The target is a YfcL family protein from Photobacterium damselae, or possibly one domain of it, and the binder is an antibody Fv. Residues are numbered sequentially along each chain, with no antibody numbering scheme.

Target: MTIQEFEETLLQYIDDSIDTATDDELFAGGYLRGHISLAASNFIFNSQEELFIGIHSSLVNSKSELSPGDFLLVMKYFDELTLSLRDR

Starting design: VH: EVQLVESGGGVVQPGGSLRLSCVASGFTVSKSRMNWVRQAPGKGLEWVAFVYKSPGDTYYAESVRGRFTISRDDSKNTVFLQMDSLRPEDTAIYYCAKLEVSKGFGGYIFALAHWGQGTLVTVSS VL: QSALTQPASVSGSPGQSITISCTGTSSDGGSYFFYSWYRQHPGEAPKAIIFDINVRPSGISNRFSGSKFGNTASLTISGLQAEDEADYYCAARGPSNHWLFGGGTKVTVL

The two are predicted to dock like this:
């Protein structure tokens, strides 16, 4: 699986969750979706783990954009996504 | 065709109660975030309450918290707003609205894409 | 404390462009997300005209466009026509899951 194909897998995982998501998950997933695309467009990654690290850095660098509570929602969602997809 | 029909409005004294209904057709309410939005005479729109796709997740504006309860009956494809301890400032047209969620560039798009005709609630002595 | 602020009124002559602003403020300093715009003619229910920044629903004229910079969303109506005379509301998610409408803007066509 290419890194581009893996990026699409991450986006699809989030999009497939829309129908069952809570309001907090819709917010966090939508925000994370934007940061996944941003990280992938700005850098070249050679592994899935490098992409996860790049996404994490993108989120941390934007922390001041969010209230503390909203940042925690995003990071919780990102951690859950990482655990779900790490061995794929 | 998506349709939303509100009912249950009327005239009530302060401290009274009313129950509004919103009957939906053309979609399944249990798979949508359903909303109540009100508009006082000559005033703007106010987001009053919504219920999520999953049962039990609800939100209320601070102006109604503790007095209003949103609920739904999935078997009748109907959303309710129970309004207790009504005040004159609750006088408004109450609209039922369906949230649409879609994919946009860099995130999700949220909008109240479908609205009912509204039902008038008047709270006066 | 969160609020969406719109000008009370905006006017223009037929054929001109006008812009309506919607600025999110919060005492906690967070950002606003998921902006949308609604038009309401007198005696009618509101109608969605812009989803998010610049997405128009089916049946909405391309004279309506949106933009966003920071916590300020803008609705632009180009080629102003008499039927554009209405009230316009923005809506958004404020920090800590506060869903809000702006106070509304009355558009007058001179």
């Amino acid at each position: 699986m290419t890194i581009q194909e893996f990026e699409e897998t991450l986006l699809q995982y989030i999009d497939d969750s829309i129908d069952t998501a809570t309001d907090d998950e819709l917010f966090a997933g939508g925000y994370l979706r934007g940061h996944i695309s941003l990280a992938a467009s700005n850098f070249i990654f050679n592994s899935q783990e490098e992409l996860f690290i790049g996404i994490h850095s993108s989120l941390v660098n934007s922390k001041s954009e969010l209230s503390p509570g909203d940042f925690l929602l995003v990071m919780k969602y990102f951690d859950e996504l990482t655990l779900s997809l790490r061995d794929r | 065709e998506v349709q939303l029909v509100e009912s249950g409005g009327g005239v009530v004294q302060p401290g009274g109660s009313l129950r509004l209904s919103c009957v939906a057709s053309g979609f399944t309410v249990s798979k949508s975030r359903m909303n109540w939005v009100r508009q006082a005479p000559g005033k703007g729109l106010e987001w009053v309450a919504f219920v999520y796709k999953s049962p039990g997740d609800t939100y209320y504006a601070e102006s109604v918290r503790g007095r209003f309860t949103i609920s739904r009956d999935d078997s009748k494809n109907t959303v309710f707003l129970q309004m207790d301890s009504l005040r004159p400032e609750d006088t408004a047209i109450y609209y039922c609205a369906k949230l649409e969620v879609s994919k946009g560039f860099g995130g999700y798009i949220f909008a109240l894409a479908h609205w009912g005709q509204g039902t008038l609630v008047t709270v006066s002595s | 404390q969160s609020a969406l602020t719109q000008p009370a009124s905006v006017s223009g002559s037929p054929g001109q462009s006008i812009t309506i602003s919607c600025t999110g403020t919060s005492s906690d300093g967070g950002s606003y997300f998921f902006y949308s715009w609604y038009r309401q003619h007198p005696g009618e229910a509101p109608k969605a005209i812009i989803f998010d920044i610049n997405v128009r629903p089916s049946g909405i004229s391309n004279r309506f466009s949106g933009s966003k910079f920071g916590n300020t969303a803008s609705l632009t109506i180009s080629g102003l026509q008499a039927e554009d005379e209405a009230d316009y509301y923005c809506a958004a998610r404020g920090p800590s899951n506060h869903w809000l409408f702006g106070g509304g803007t009355k558009v007058t066509v001179l």

The starting design sits on a largely helical, acidic surface. Heavy K103, K53 and R33 form salt bridges with target D15, D19 and D23, respectively, and light R93 forms one with target D70. Heavy Y108 lies against target I14, I18 and G30, while light F33 and F34 cover target F27. All structures and outcomes here come from modelling, without experimental testing.

## Design 1

Q: What happens with heavy K103I and light F33E together?

A: Predicted binding is weaker, and the model finds no reliable pose. Isoleucine cannot keep the lysine's salt bridge to target D15, and glutamate puts a charge where phenylalanine touched target F27, Y31 and L66. Either could be responsible.

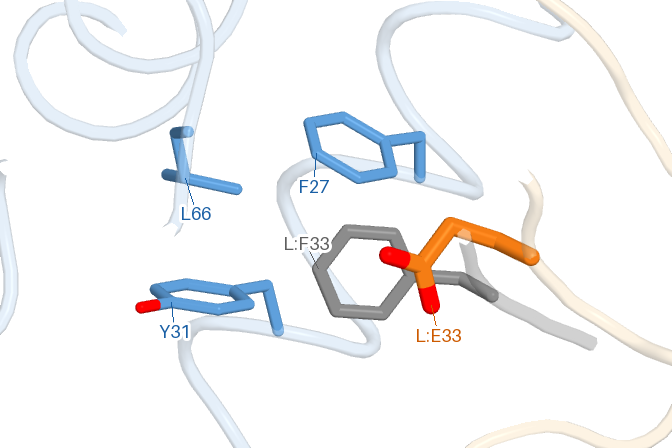
Light F33E near target F27, Y31 and L66, with the old side chain gray, the new one orange and target residues blue. Dashes in these pictures mark polar contacts in a single prediction; a bond that most other predictions lack is treated as absent in the text.

## Design 2

Q: How does heavy F50V fare?

A: Computed binding is about unchanged, so the starting design stays. This CDR-H2 phenylalanine only grazes target D23, suggesting little to lose. Elsewhere, light N97 gains a hydrogen bond to target D24, while heavy K53 loses its salt bridge.

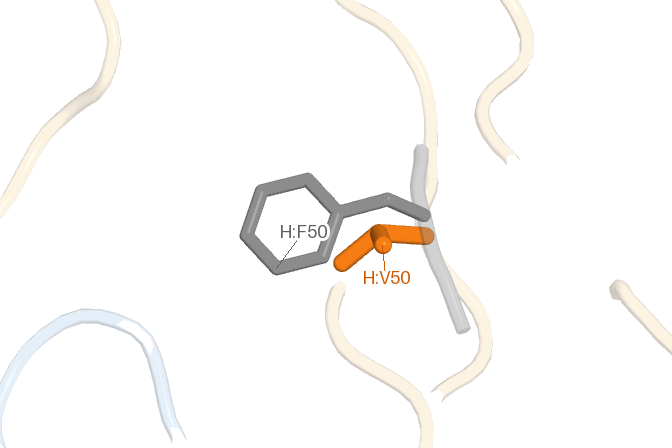
Heavy F50V, with the old binder overlaid on the new pose and no target residue close enough to draw.

## Design 3

Q: What does light R93N do?

A: The calculation disfavors it, and the pose becomes uncertain. The CDR-L3 arginine lies against target F27 and pairs with D70. Asparagine, shorter and neutral, probably fills neither role.

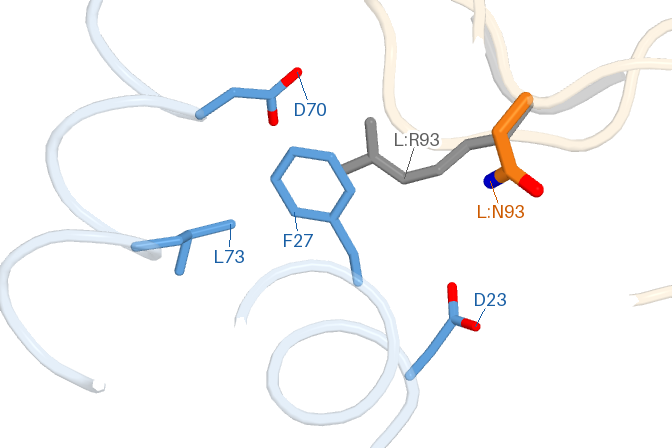
Light R93N overlaid on the earlier pose, with target D23, F27, D70 and L73.

## Design 4

Q: What is the effect of heavy Y108W?

A: Predicted binding is much stronger, and this becomes the working design. In CDR-H3, tryptophan gives up tyrosine's hydrogen bonds to the backbone of target I14 and D15, but still bonds to D15 and extends its packing to L26 and G29. The larger ring likely fills the space over target G29 and G30, which have no side chains. Meanwhile, heavy R33 trades its salt bridge for a bond to the target I18 backbone, and heavy D57 settles against target T22.

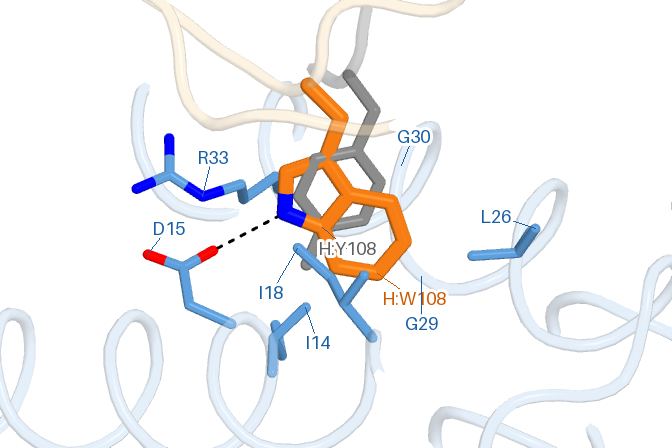
Heavy Y108W among target I14, D15, I18, L26, G29, G30 and R33.

## Design 5

Q: How does light S96Q compare?

A: Computed binding goes down. Glutamine keeps the backbone hydrogen bond to target D70 but loses serine's bond to S67, and heavy D57 leaves target T22. The longer side chain may fit poorly here.

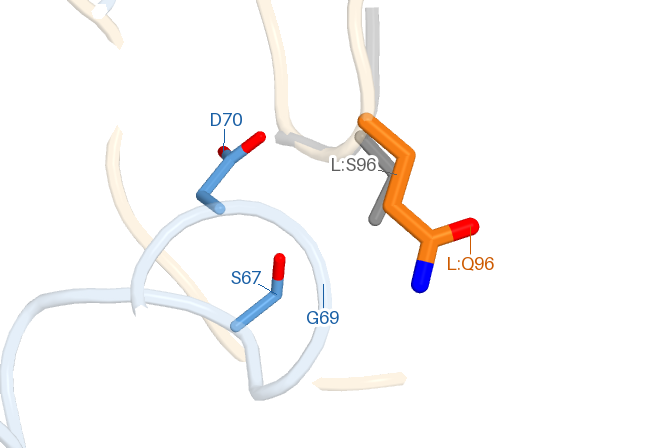
Light S96Q beside target S67, G69 and D70.

## Design 6

Q: What comes of heavy W108Y with light Y35R?

A: The pair is strongly disfavored by the calculation. Tyrosine regains its backbone bonds but gives up target L26 and G29, while the new arginine only brushes target D23. Given design 4, losing tryptophan probably explains much of the drop.

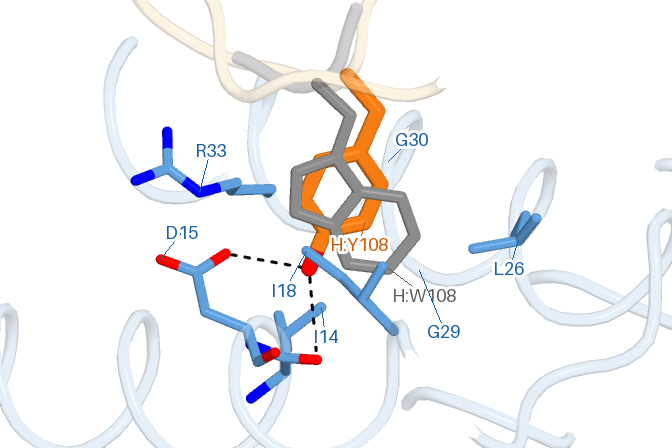
Heavy W108Y among target I14, D15, I18, L26, G29, G30 and R33.

## Design 7

Q: What happens with light R93L?

A: Predicted binding is far weaker, with no dependable pose. Leucine could in principle cover target F27 but cannot pair with D70, which suggests that hydrophobic contact alone is insufficient.

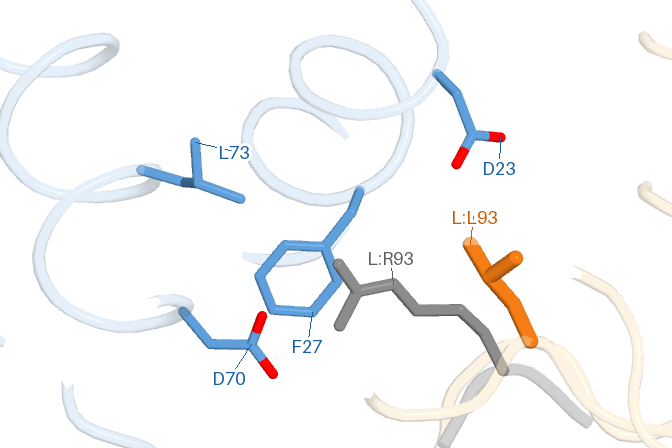
Light R93L overlaid on the earlier pose, with target D23, F27, D70 and L73.

## Design 8

Q: How do light S31D and light R93K fare together?

A: Computed binding drops sharply, and the model cannot place the antibody reliably. Serine hydrogen-bonds to the backbone of target E65, so aspartate would bring like charges together. Lysine keeps the charge for target D70 but lacks arginine's flat, branched tip. The two effects cannot be separated.

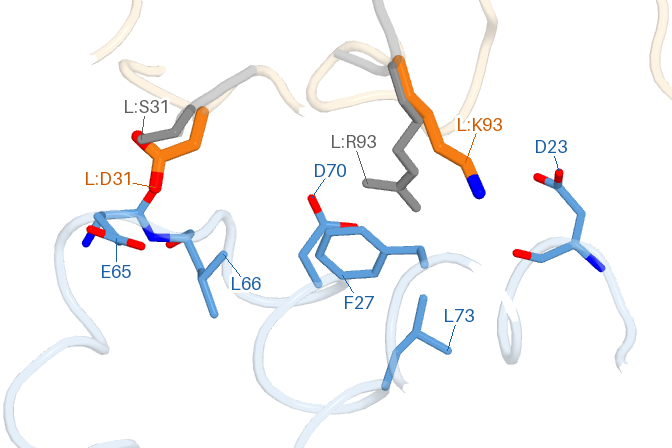
Light R93K and S31D overlaid on the earlier pose, with target D23, F27, E65, L66, D70 and L73.

## Design 9

Q: What does heavy D57G do?

A: The calculation strongly disfavors it. Glycine loses the aspartate's contact with target T22 and may loosen CDR-H2. Light S96 and W99 also lose their hydrogen bonds to the target, and new bonds from heavy G106 and light N97 apparently do not compensate.

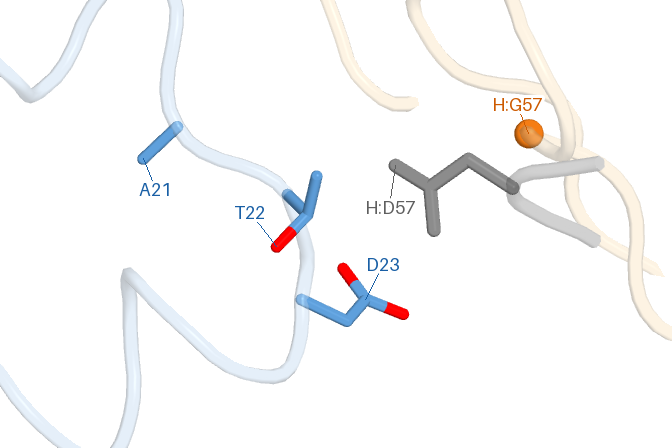
Heavy D57G beside target A21, T22 and D23.

## Design 10

Q: What is the effect of light R93G?

A: Predicted binding is much weaker, and no trustworthy pose emerges. Glycine offers nothing to target F27 or D70. As with asparagine and leucine, the likely cost is the loss of arginine's combined reach and charge.

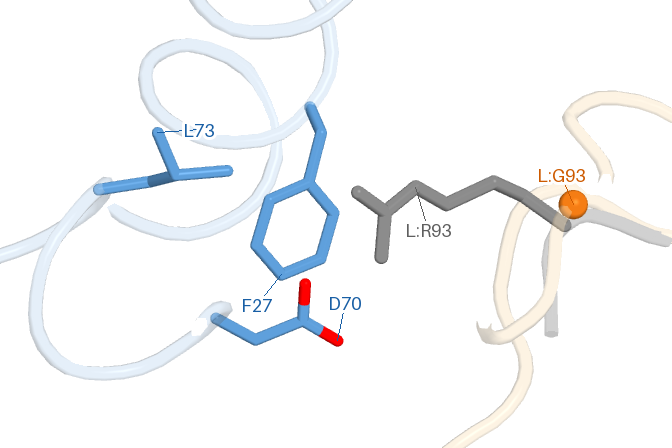
Light R93G overlaid on the earlier pose, with target F27, D70 and L73.

## Design 11

Q: How does heavy F50I compare?

A: Computed binding goes down. In the working design, phenylalanine now rests against target D23, and isoleucine loses that contact. Heavy Y52 shifts from target D19 to D23, and heavy D57 leaves T22. Valine was tolerated in design 2, perhaps because the ring then had little contact to lose.

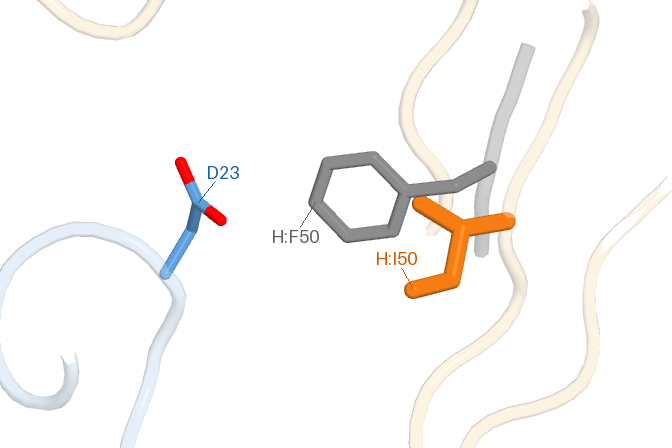
Heavy F50I beside target D23.

## Design 12

Q: What comes of heavy K53S with light F33Y?

A: Predicted binding is far weaker, and the pose is unresolved. Serine may be too short to replace lysine's bond to the target D19 backbone, while tyrosine's hydroxyl may crowd target F27, Y31 and L66. Neither mutation is tested alone.

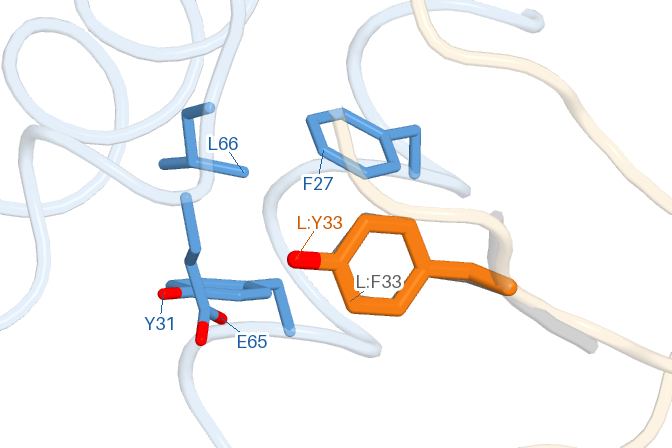
Light F33Y overlaid on the earlier pose, with target F27, Y31, E65 and L66.

## Design 13

Q: What happens with light W99R?

A: The calculation favors it, and it joins heavy Y108W in the working design. In CDR-L3, tryptophan's hydrogen bond to target D23 becomes a salt bridge, a plausible gain on this acidic surface. Light F34 also picks up target L26 as heavy F110 loses it.

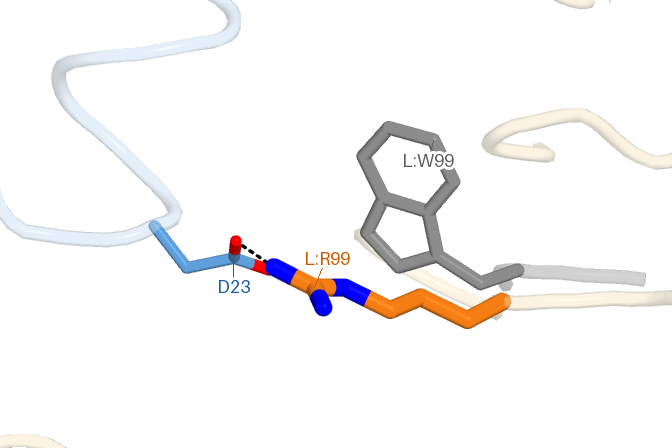
Light W99R beside target D23.

## Design 14

Q: How does heavy R33W fare?

A: Computed binding falls steeply. The CDR-H1 arginine hydrogen-bonds to the backbone of target I18 and A21. Tryptophan keeps contact with target L26 and adds T22 and D23, but loses those bonds and the positive charge, which seem to matter more.

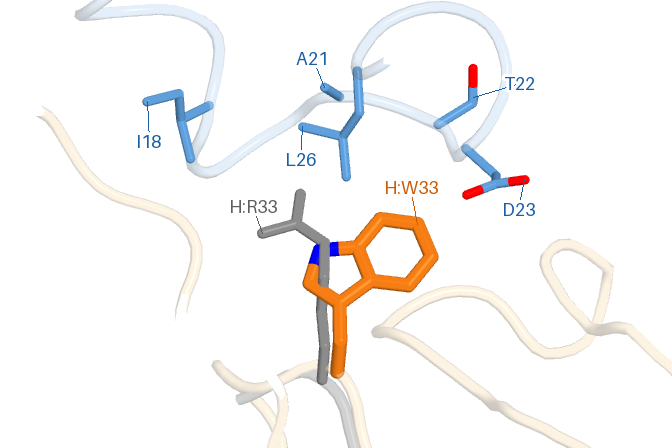
Heavy R33W among target I18, A21, T22, D23 and L26.

## Design 15

Q: What do light G30W and light F34R do together?

A: Predicted binding is stronger, and both CDR-L1 mutations enter the working design. Where glycine hardly reached the target, tryptophan lies along target E65, L66, S67 and P68 and bonds to the L66 backbone. Arginine exchanges phenylalanine's packing on target L26 and F27 for a salt bridge with D23. Heavy Y52 and D57 also gain contacts with target D23. Both mutations look useful, but neither can be credited alone.

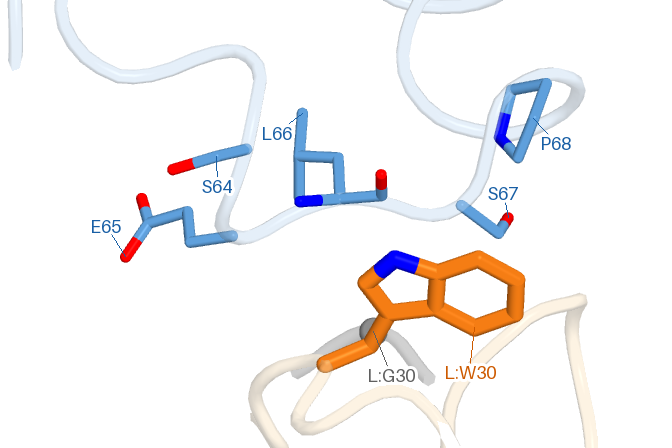
Light G30W beside target S64, E65, L66, S67 and P68.

## Design 16

Q: What is the effect of heavy F110V?

A: It is strongly disfavored by the calculation. This CDR-H3 phenylalanine is back against target L26 in the working design, and valine appears too short to reach it. Heavy Y52, K53 and D57 also lose packing contacts, suggesting a wider shift.

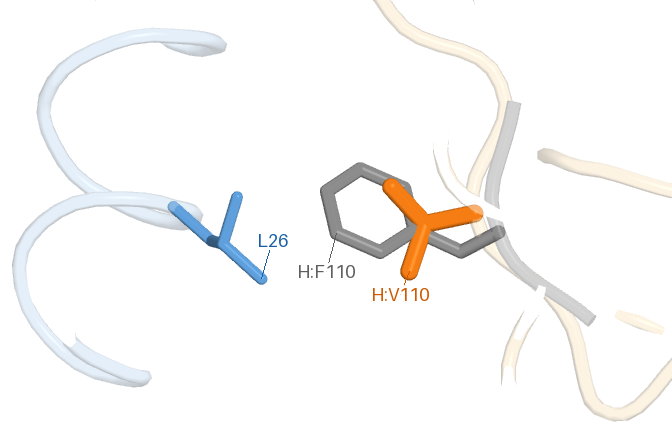
Heavy F110V beside target L26.

## Design 17

Q: How does light S96T compare?

A: Computed binding holds about level, and serine stays. Threonine loses the hydrogen bonds to target S67 and D70, so these seem dispensable here. A lost bond to S67 may therefore not explain glutamine's result in design 5.

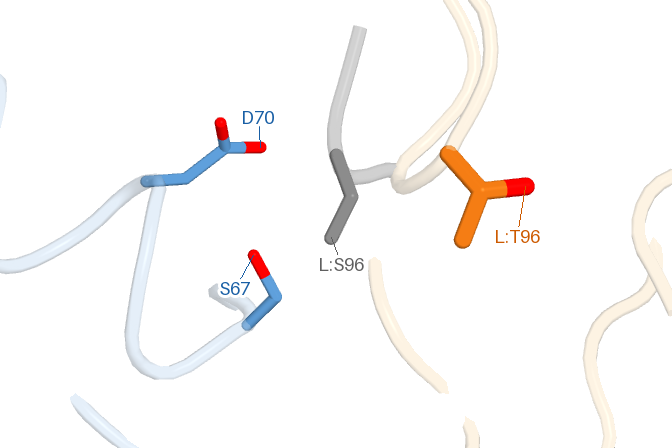
Light S96T beside target S67 and D70.

## Design 18

Q: What does heavy D57H do?

A: Predicted binding is much weaker, with no reliable pose. Aspartate fits against target T22 and D23 and bonds to the D23 backbone. Since glycine also fares poorly, this compact polar fit may be what counts.

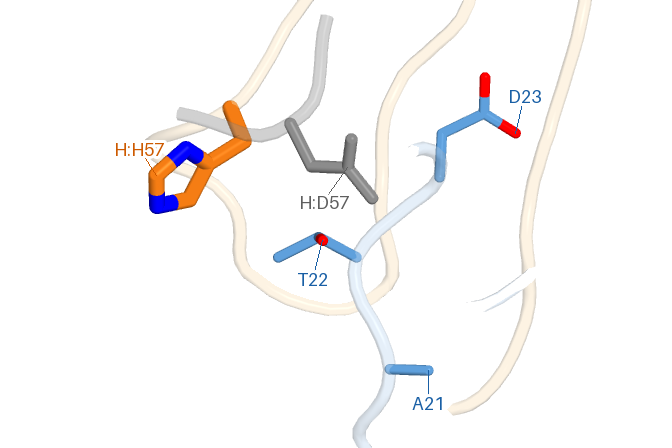
Heavy D57H beside target A21, T22 and D23.

## What the target wants

The best overall is design 15, carrying heavy Y108W and light G30W, F34R and W99R. Its predicted binding is much stronger than the starting design's, and its interface is modelled with confidence.

Final design: VH: EVQLVESGGGVVQPGGSLRLSCVASGFTVSKSRMNWVRQAPGKGLEWVAFVYKSPGDTYYAESVRGRFTISRDDSKNTVFLQMDSLRPEDTAIYYCAKLEVSKGFGGWIFALAHWGQGTLVTVSS VL: QSALTQPASVSGSPGQSITISCTGTSSDGWSYFRYSWYRQHPGEAPKAIIFDINVRPSGISNRFSGSKFGNTASLTISGLQAEDEADYYCAARGPSNHRLFGGGTKVTVL

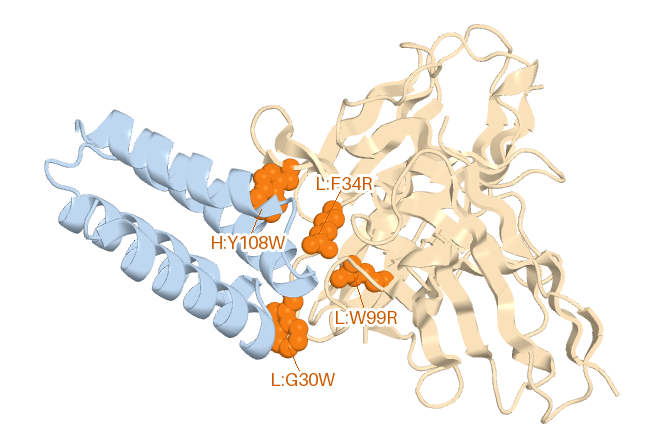
The whole final complex, with the target pale blue, the binder pale orange and side chains that differ from the start as orange spheres.

The predictions favor large aromatics on the target's nonpolar patches: heavy W108 over target I14, I18, L26, G29 and G30, and heavy F110 against L26. Light F33 covers target F27, Y31 and L66, and light W30 lies along E65 to P68, though neither is tested alone.

They also favor positive side chains facing the target's aspartates, especially light R93 at D70 and light R99 at D23. Light R34 joins in at target D23, and heavy K103 pairs with D15. Along target I18 to D23, the preference is for backbone hydrogen bonds from heavy R33 and D57, with heavy F50 alongside.

The changes to avoid, by these calculations, are replacing light R93, heavy R33 or heavy D57, shrinking heavy W108 or F110, and putting glutamine at light 96. New acidic residues in CDR-L1 also look risky, although they appear only alongside other mutations.